User: The target is an RNA polymerase sigma factor 70 region 4 type 2 domain-containing protein from Campylobacterales. The site is a lysine-rich surface of helices and adjoining loops, and the starting design is a 91-residue minibinder.

Target sequence: MNFTESLTKHIDKLVGTLKSEEDLKEVLKRKLTKKELKVFIAIEEGKSIQETMELIKDDEERVNELYKVACKKVNQEKIKKELVDL

Starting binder: SKKELKKLKEEMLKEVKKNKKEYRKLLKKDPDEFVVFLLIQFNDVFLISEEYSDDADDDQYKIVKYVVKYVKDDSEEALKKADKILNKYLQ

Co-folded model of the target and the binder:
């Protein structure tokens, strides 16, 4: 998993430099729920919807909602600021 | 801490009541985006809840649906149900 590459895709108007991979993972663990993080990682690693549904034991609607929420959360200014070094 | 969770829960419920009219406008504009808005707006409540229950991820979805029902229908019963779920974590 390359958090830098994935977050660069989803973050609008990034100011500063993204933190190290270890720090990015730690921030996401603190700011996303357990299922949101699992879904974000699974989809960014290229896992299918079916594989992701099995991972979190939920339906497709829930998987899509979790992914959408995770992507929107990383774009929130409060969370985005914790992902970068200025 | 459970003290912090209780405070955040009470602030959440108060904010929902205070902003019901504005939330109703957001709900009417885009119901799916309103659900996302609630999940983001009350993220801290839901994150802390995970410390006290393995079911908290599933519960946040139920809580948000009850908040939507309160906003849509003025259902005080729905808001009480949301409160009841959150109180499970404070025991």

How are mutations judged?

Expert: All structures and outcomes here come from computational prediction, not measurement. Each design is compared with the template, the best binder up to that point.

User: What do D54E and S75D do?

Expert: Both sit in binder loops: D54 grazes target K34, and S75 has no stable contact. Predicted affinity is higher, so this design becomes the template. E54 lies against target K35 and forms a salt bridge with K38, while the binder's second helix gains some contacts and loses others. The longer acid plausibly reaches the lysines better, though the two mutations are not separated here.

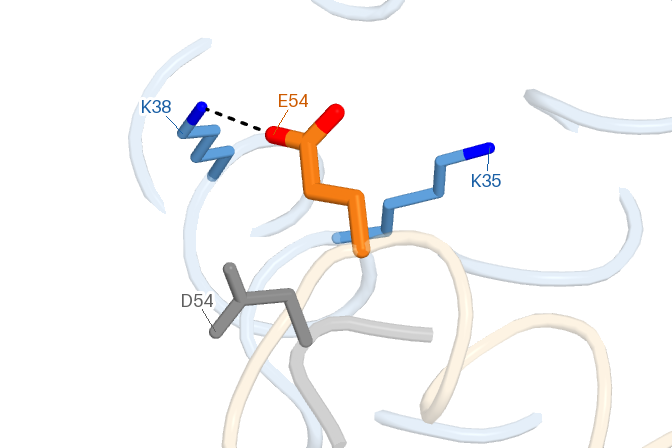
D54E with target K35 and K38, the old binder overlaid on the new pose; the old side chain is gray, the new one orange and target residues blue. The close-ups each come from a single predicted structure, whose polar contacts are dashed; a bond that most other predictions lack is treated as absent in the text.

User: What about E54Y at the same position?

Expert: This replaces the glutamate that meets target K35 and K38. Predicted affinity is far lower. The variant cannot be placed reliably, so its contacts are unknown, but losing a negative charge beside two lysines may contribute.

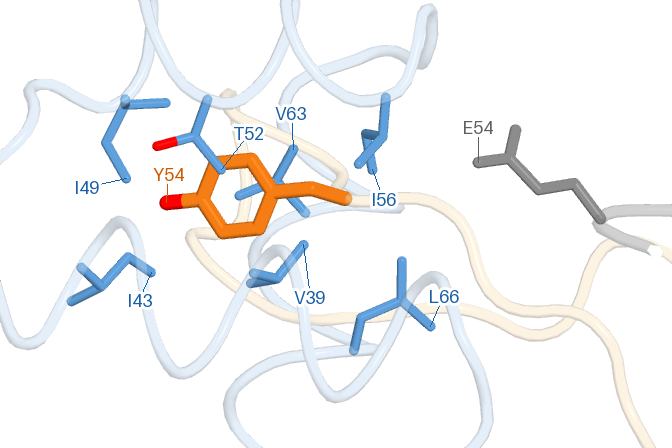
E54Y overlaid on the template's pose, with target residues including V39, I43 and L66.

User: How does D57T fare?

Expert: D57, in the binder's third helix, hydrogen bonds to target T33 and the backbone of K34 and K35. The mutation is predicted to diminish binding. Threonine keeps only the packing against target K35, probably because its hydroxyl cannot stand in for a carboxylate accepting several hydrogen bonds.

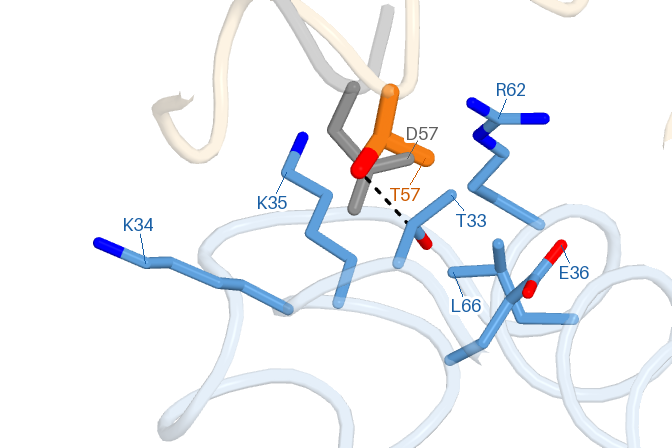
D57T with target T33, K34, K35 and nearby residues.

User: And next door, D58Q?

Expert: Binder D58 forms salt bridges with target K35 and R62, but also lies near the target's own D58. Predicted affinity is about the same, and the template stays. Glutamine only brushes target R62, so lost attraction and relieved repulsion may cancel.

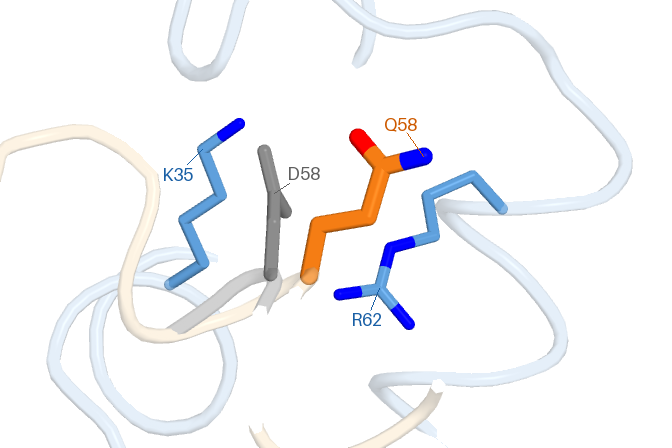
D58Q with target K35 and R62.

User: Does Q41S change anything?

Expert: Q41, in the binder's second helix, just reaches target K78. The mutation is computed to be neutral and is not kept. Serine makes no lasting contact, suggesting that the original touch contributes little.

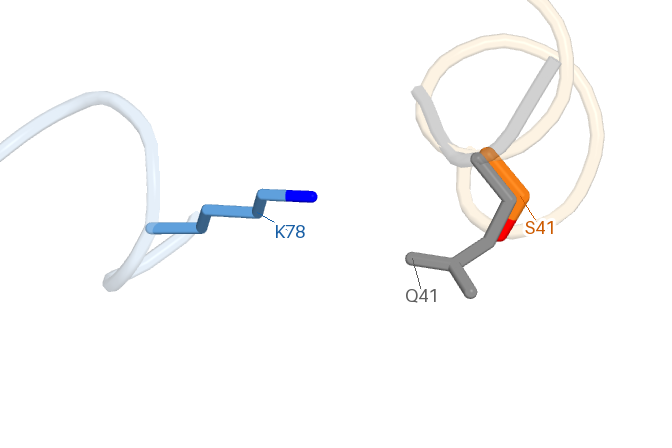
Q41S with target K78.

User: What happens with E50D and D57N together?

Expert: Binder E50 has no stable contact in this template, while D57 hydrogen bonds to the target's T33 to K35 stretch. The pair is computed to be unfavorable. D50 also lacks a partner, and N57 retains the bond to target T33 but loses those to the backbone. That echoes D57T and hints that the carboxylate matters, although E50D could share the cost.

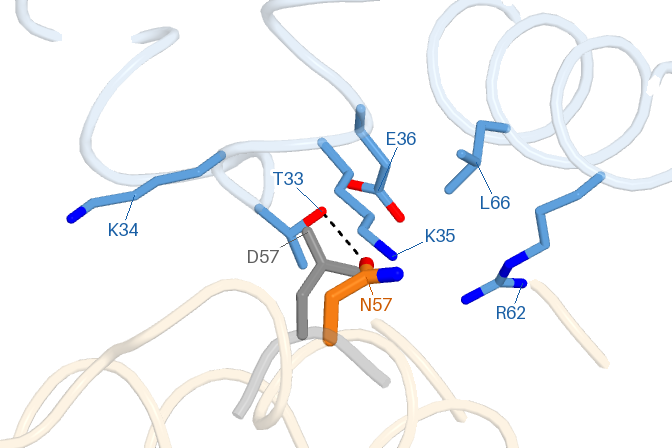
D57N with target T33, K34, K35 and their neighbors.

User: What about L39N with K62Q?

Expert: L39, in the binder's second helix, rests on target V69, and K62, in its third, has no regular partner. Together the mutations are predicted to boost binding, and both enter the template. N39 still meets target V69, but the pose shifts: binder V35 gains target E65, V36 gains target K68, and N43 bonds to the backbone of target K31. Other contacts go, including the salt bridge from binder D32 to target K68. The new seating may explain the gain, but neither mutation can be credited alone.

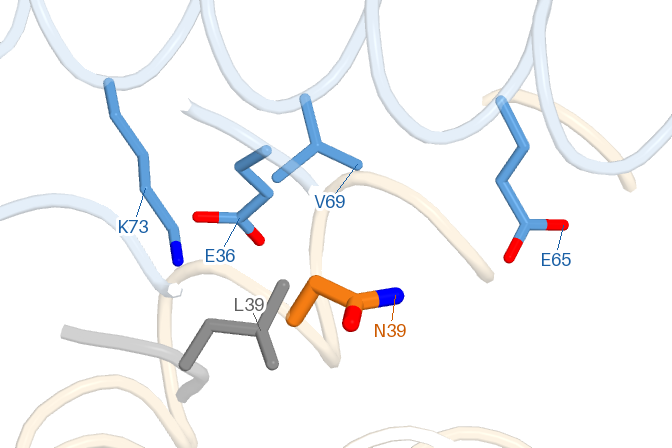
L39N with target E36, E65, V69 and K73.

User: How do D32A and Q60R compare?

Expert: Binder D32 lightly touches target K68, and Q60 does the same with target T33. Predicted affinity is much lower. A32 has no stable contact. R60 hydrogen bonds to target T33 and pairs with E36, but also approaches the target's positive R62 and K73. Repulsion may outweigh the new bonds, and removing an acid could add to it.

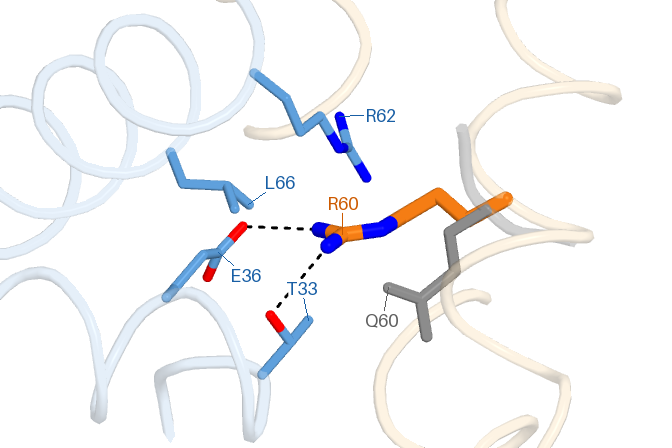
Q60R with target T33, E36, R62 and L66.

User: What if E50D is paired with the reversion D75S?

Expert: Binder E50 now lies against target T33 and K34 and bonds to the K34 backbone, while D75 has no partner. Predicted affinity is essentially unchanged, so the template stands. D50 preserves those contacts and S75 makes none. A shorter acid seems adequate here, which points toward D57N as the earlier liability.

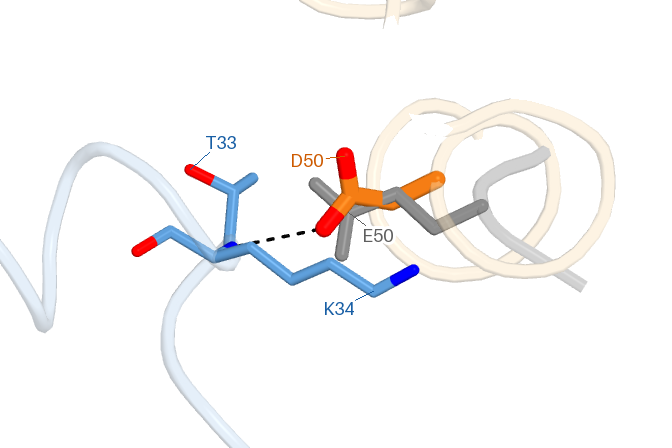
E50D with target T33 and K34.

User: What do L47A and D58L do?

Expert: L47, in the binder's second helix, nestles against target K31, L32 and T33, whereas binder D58 now only skims target K35. This design is computed to be strongly unfavorable. A47 scarcely reaches target R30, L58 has no lasting contact, and binder N43 loses its bond to the target K31 backbone. Lost leucine packing is a likely cause, though it is not isolated.

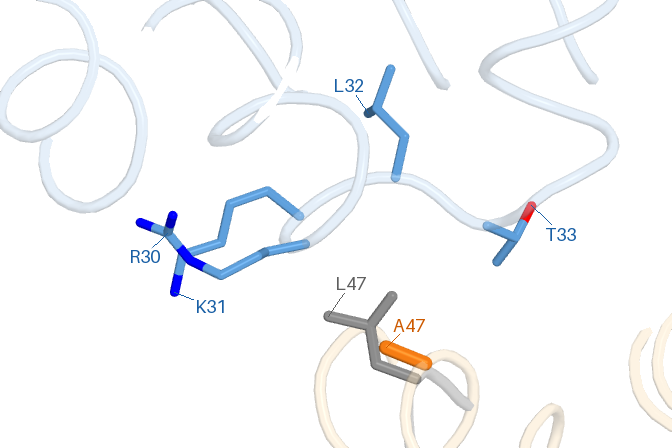
L47A with target R30, K31, L32 and T33.

User: And D44E with L47V?

Expert: Binder D44 forms a salt bridge with target K78, and L47 covers target K31 to T33. The pair is predicted to diminish binding sharply. E44 keeps the bridge, but V47 merely grazes target R30. Valine therefore looks too short for this patch, though D44E may also play a part.

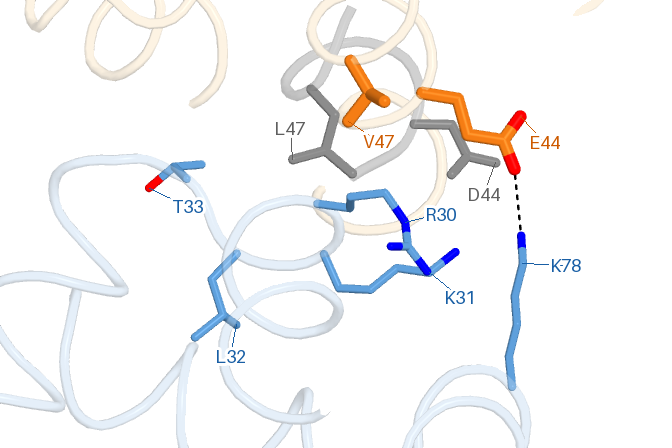
L47V and D44E with target R30 to T33 and K78.

User: How about V36I and Q60L?

Expert: Binder V36 fits among target K68, V69 and K72, and Q60 brushes target T33. Predicted affinity is far lower. The pose moves, with I36 meeting target V69, K72 and Q76, while L60 remains marginal. Despite some new polar contacts, packing by binder V35 and N39 is lost, as is the bond from N43 to target K73. The extra methyl group may push the helix out of place, but Q60L cannot be excluded.

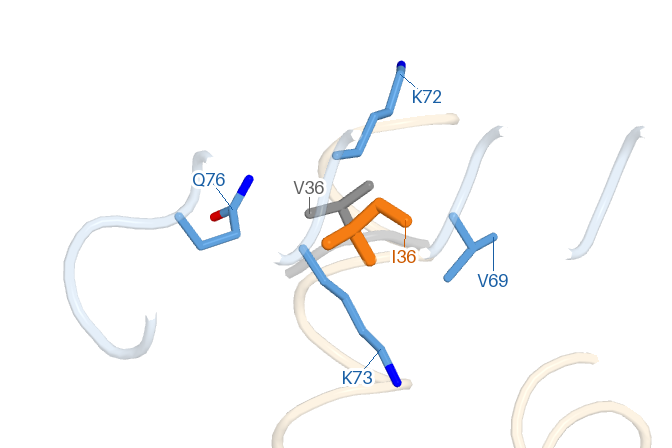
V36I with target V69, K72, K73 and Q76, the old binder overlaid on the new pose.

User: What does S49L do?

Expert: S49, in the binder's second helix, has no stable contact with the target. The mutation is computed to be favorable and joins the template. Leucine makes no such contact either, although binder I40 gains packing against target K72. The contacts do not clearly explain this; leucine's greater preference for helices might steady the binding surface.

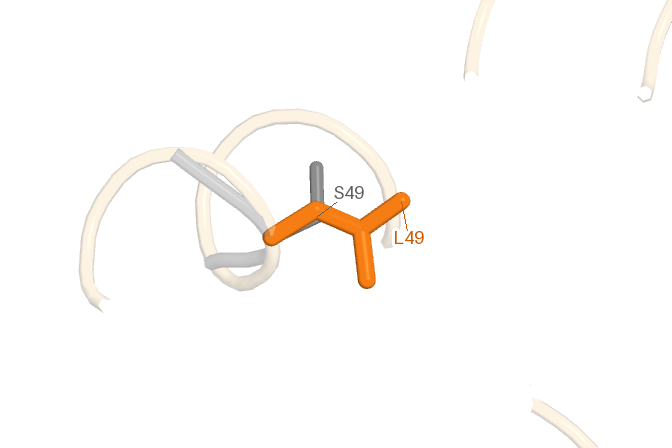
S49L, with no target residue near enough to draw.

User: What about D32E and Y61D?

Expert: Binder D32 grazes target K68, and Y61, in the third helix, leans on target R62. Predicted affinity is lower. E32 has no steady partner. D61 forms a salt bridge with target R62 but sits near the acidic E65, and binder D57 loses its own bridge to that arginine. The new acid may simply compete for a partner while adding repulsion, though its effect is not isolated.

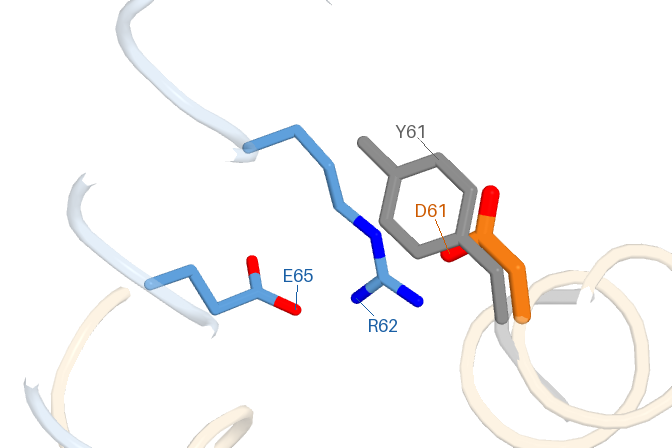
Y61D with target R62 and E65.

User: How do E33D and D57Q fare?

Expert: Both original residues form salt bridges, E33 with target K68 and K72, and D57 now with target K35 and R62. The combination is predicted to diminish binding. D33 makes no lasting contact, and Q57 only rests against target K35. Aspartate seems too short at 33 and glutamine lacks the charge at 57, so either could be responsible.

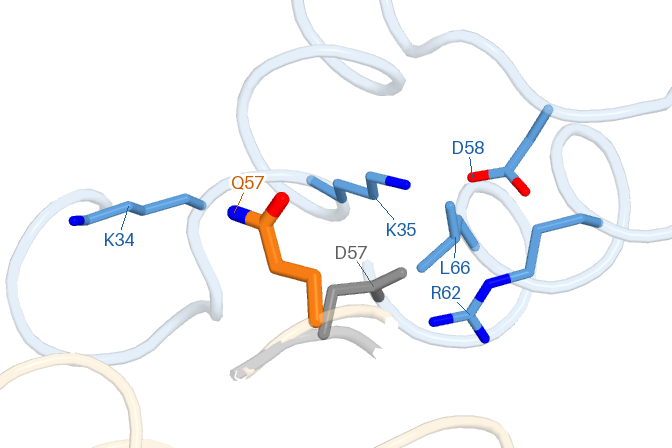
D57Q with target K35, D58, R62 and nearby residues.

User: And V35Y with L47I?

Expert: Binder V35 touches target E65, and L47 spans target K31, L32 and T33. The design is computed to be very unfavorable. Y35 finds no stable contact, and I47 keeps target L32 and T33 but loses K31. Isoleucine branches closer to the backbone than leucine and may fit less well, while tyrosine may be too bulky for its position.

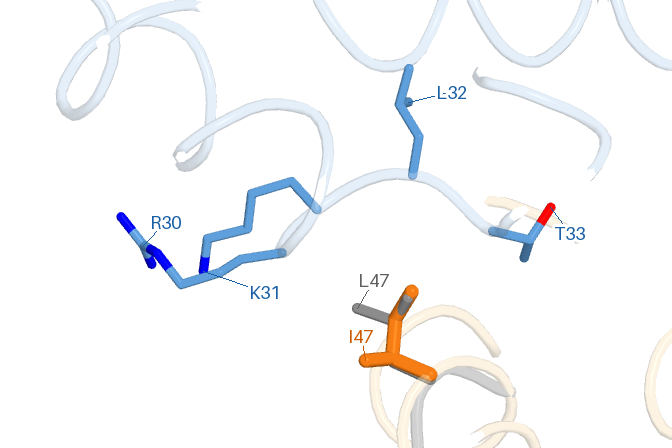
L47I with target R30, K31, L32 and T33.

User: What happens with E50K and Q60A?

Expert: Binder E50 lies on target T33 and K34, bonding to the K34 backbone, and Q60 skims target T33. Predicted affinity hardly moves, and the template is retained. K50 keeps the packing and bonds instead to the backbone of target K29 and L32, while A60 has no partner. Position 50 perhaps tolerates charge reversal because its contacts involve no salt bridge.

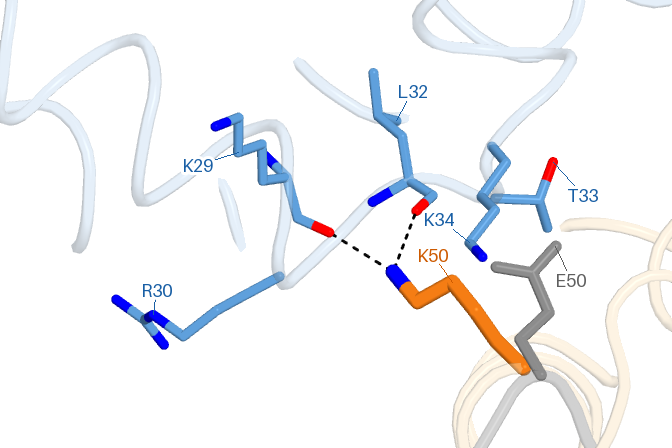
E50K with target K29, R30, L32, T33 and K34.

User: What do I40D and N43D do?

Expert: Binder I40 packs against target K72 and Q76, and N43 hydrogen bonds to target K73 and the K31 backbone. Predicted affinity is much lower. D40 still meets target K72 and bonds to Q76; D43 gains a salt bridge with target K78 but loses both hydrogen bonds. Aspartate lacks asparagine's donor group and isoleucine's nonpolar bulk, and added charge apparently does not compensate.

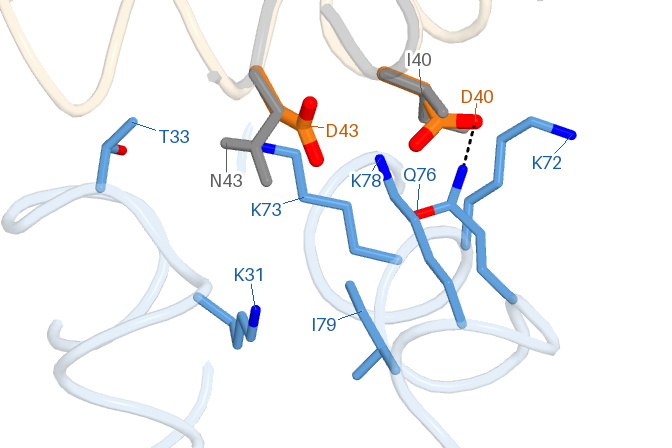
N43D and I40D with target residues including K31, K72, K73, Q76 and K78.

User: Which design is best overall?

Expert: It is the template carrying L39N, S49L, D54E, K62Q and S75D. Its predicted affinity is far higher than the starting binder's, and its interface is modelled with confidence.

Final binder: SKKELKKLKEEMLKEVKKNKKEYRKLLKKDPDEFVVFLNIQFNDVFLILEEYSEDADDDQYQIVKYVVKYVKDDDEEALKKADKILNKYLQ

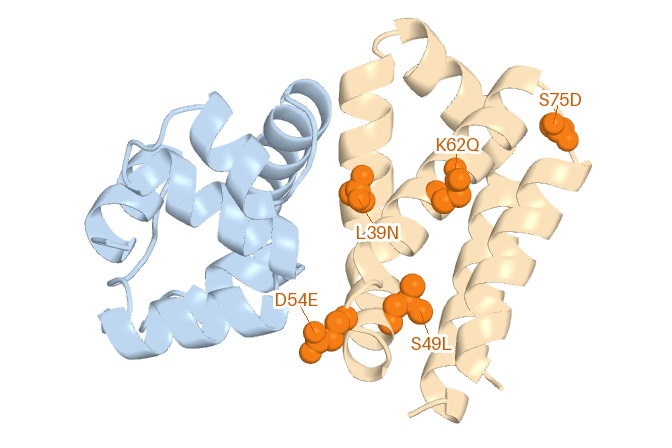
The final complex, with the target pale blue, the binder pale orange and side chains that differ from the start as orange spheres.

User: What does this target want from a binder?

Expert: The predictions favor a closely fitted second helix with well-placed acids around it. On the binder, that means leucine at 47 against target K31 to T33, compact valines at 35 and 36, isoleucine at 40, and asparagine at 43 for hydrogen bonding. Much of this evidence comes from paired mutations, so individual roles are inferred.

They also favor glutamate at 33 reaching target K68 and K72, glutamate at 54, and aspartate at 57 near target K35 and R62. Binder N39, D44 and Y61 complete the surface against target V69, K78 and R62 respectively, and leucine at 49 appears to help indirectly. Binder positions 41, 50 and 75 tolerate the alternatives tried.

The predictions argue against shortening or rebranching L47, enlarging the valines, removing the charge at 57, or placing tyrosine at 54 or arginine at 60. Even on this positive surface, designs that trade packing or hydrogen bonds for extra acids have lower predicted affinity.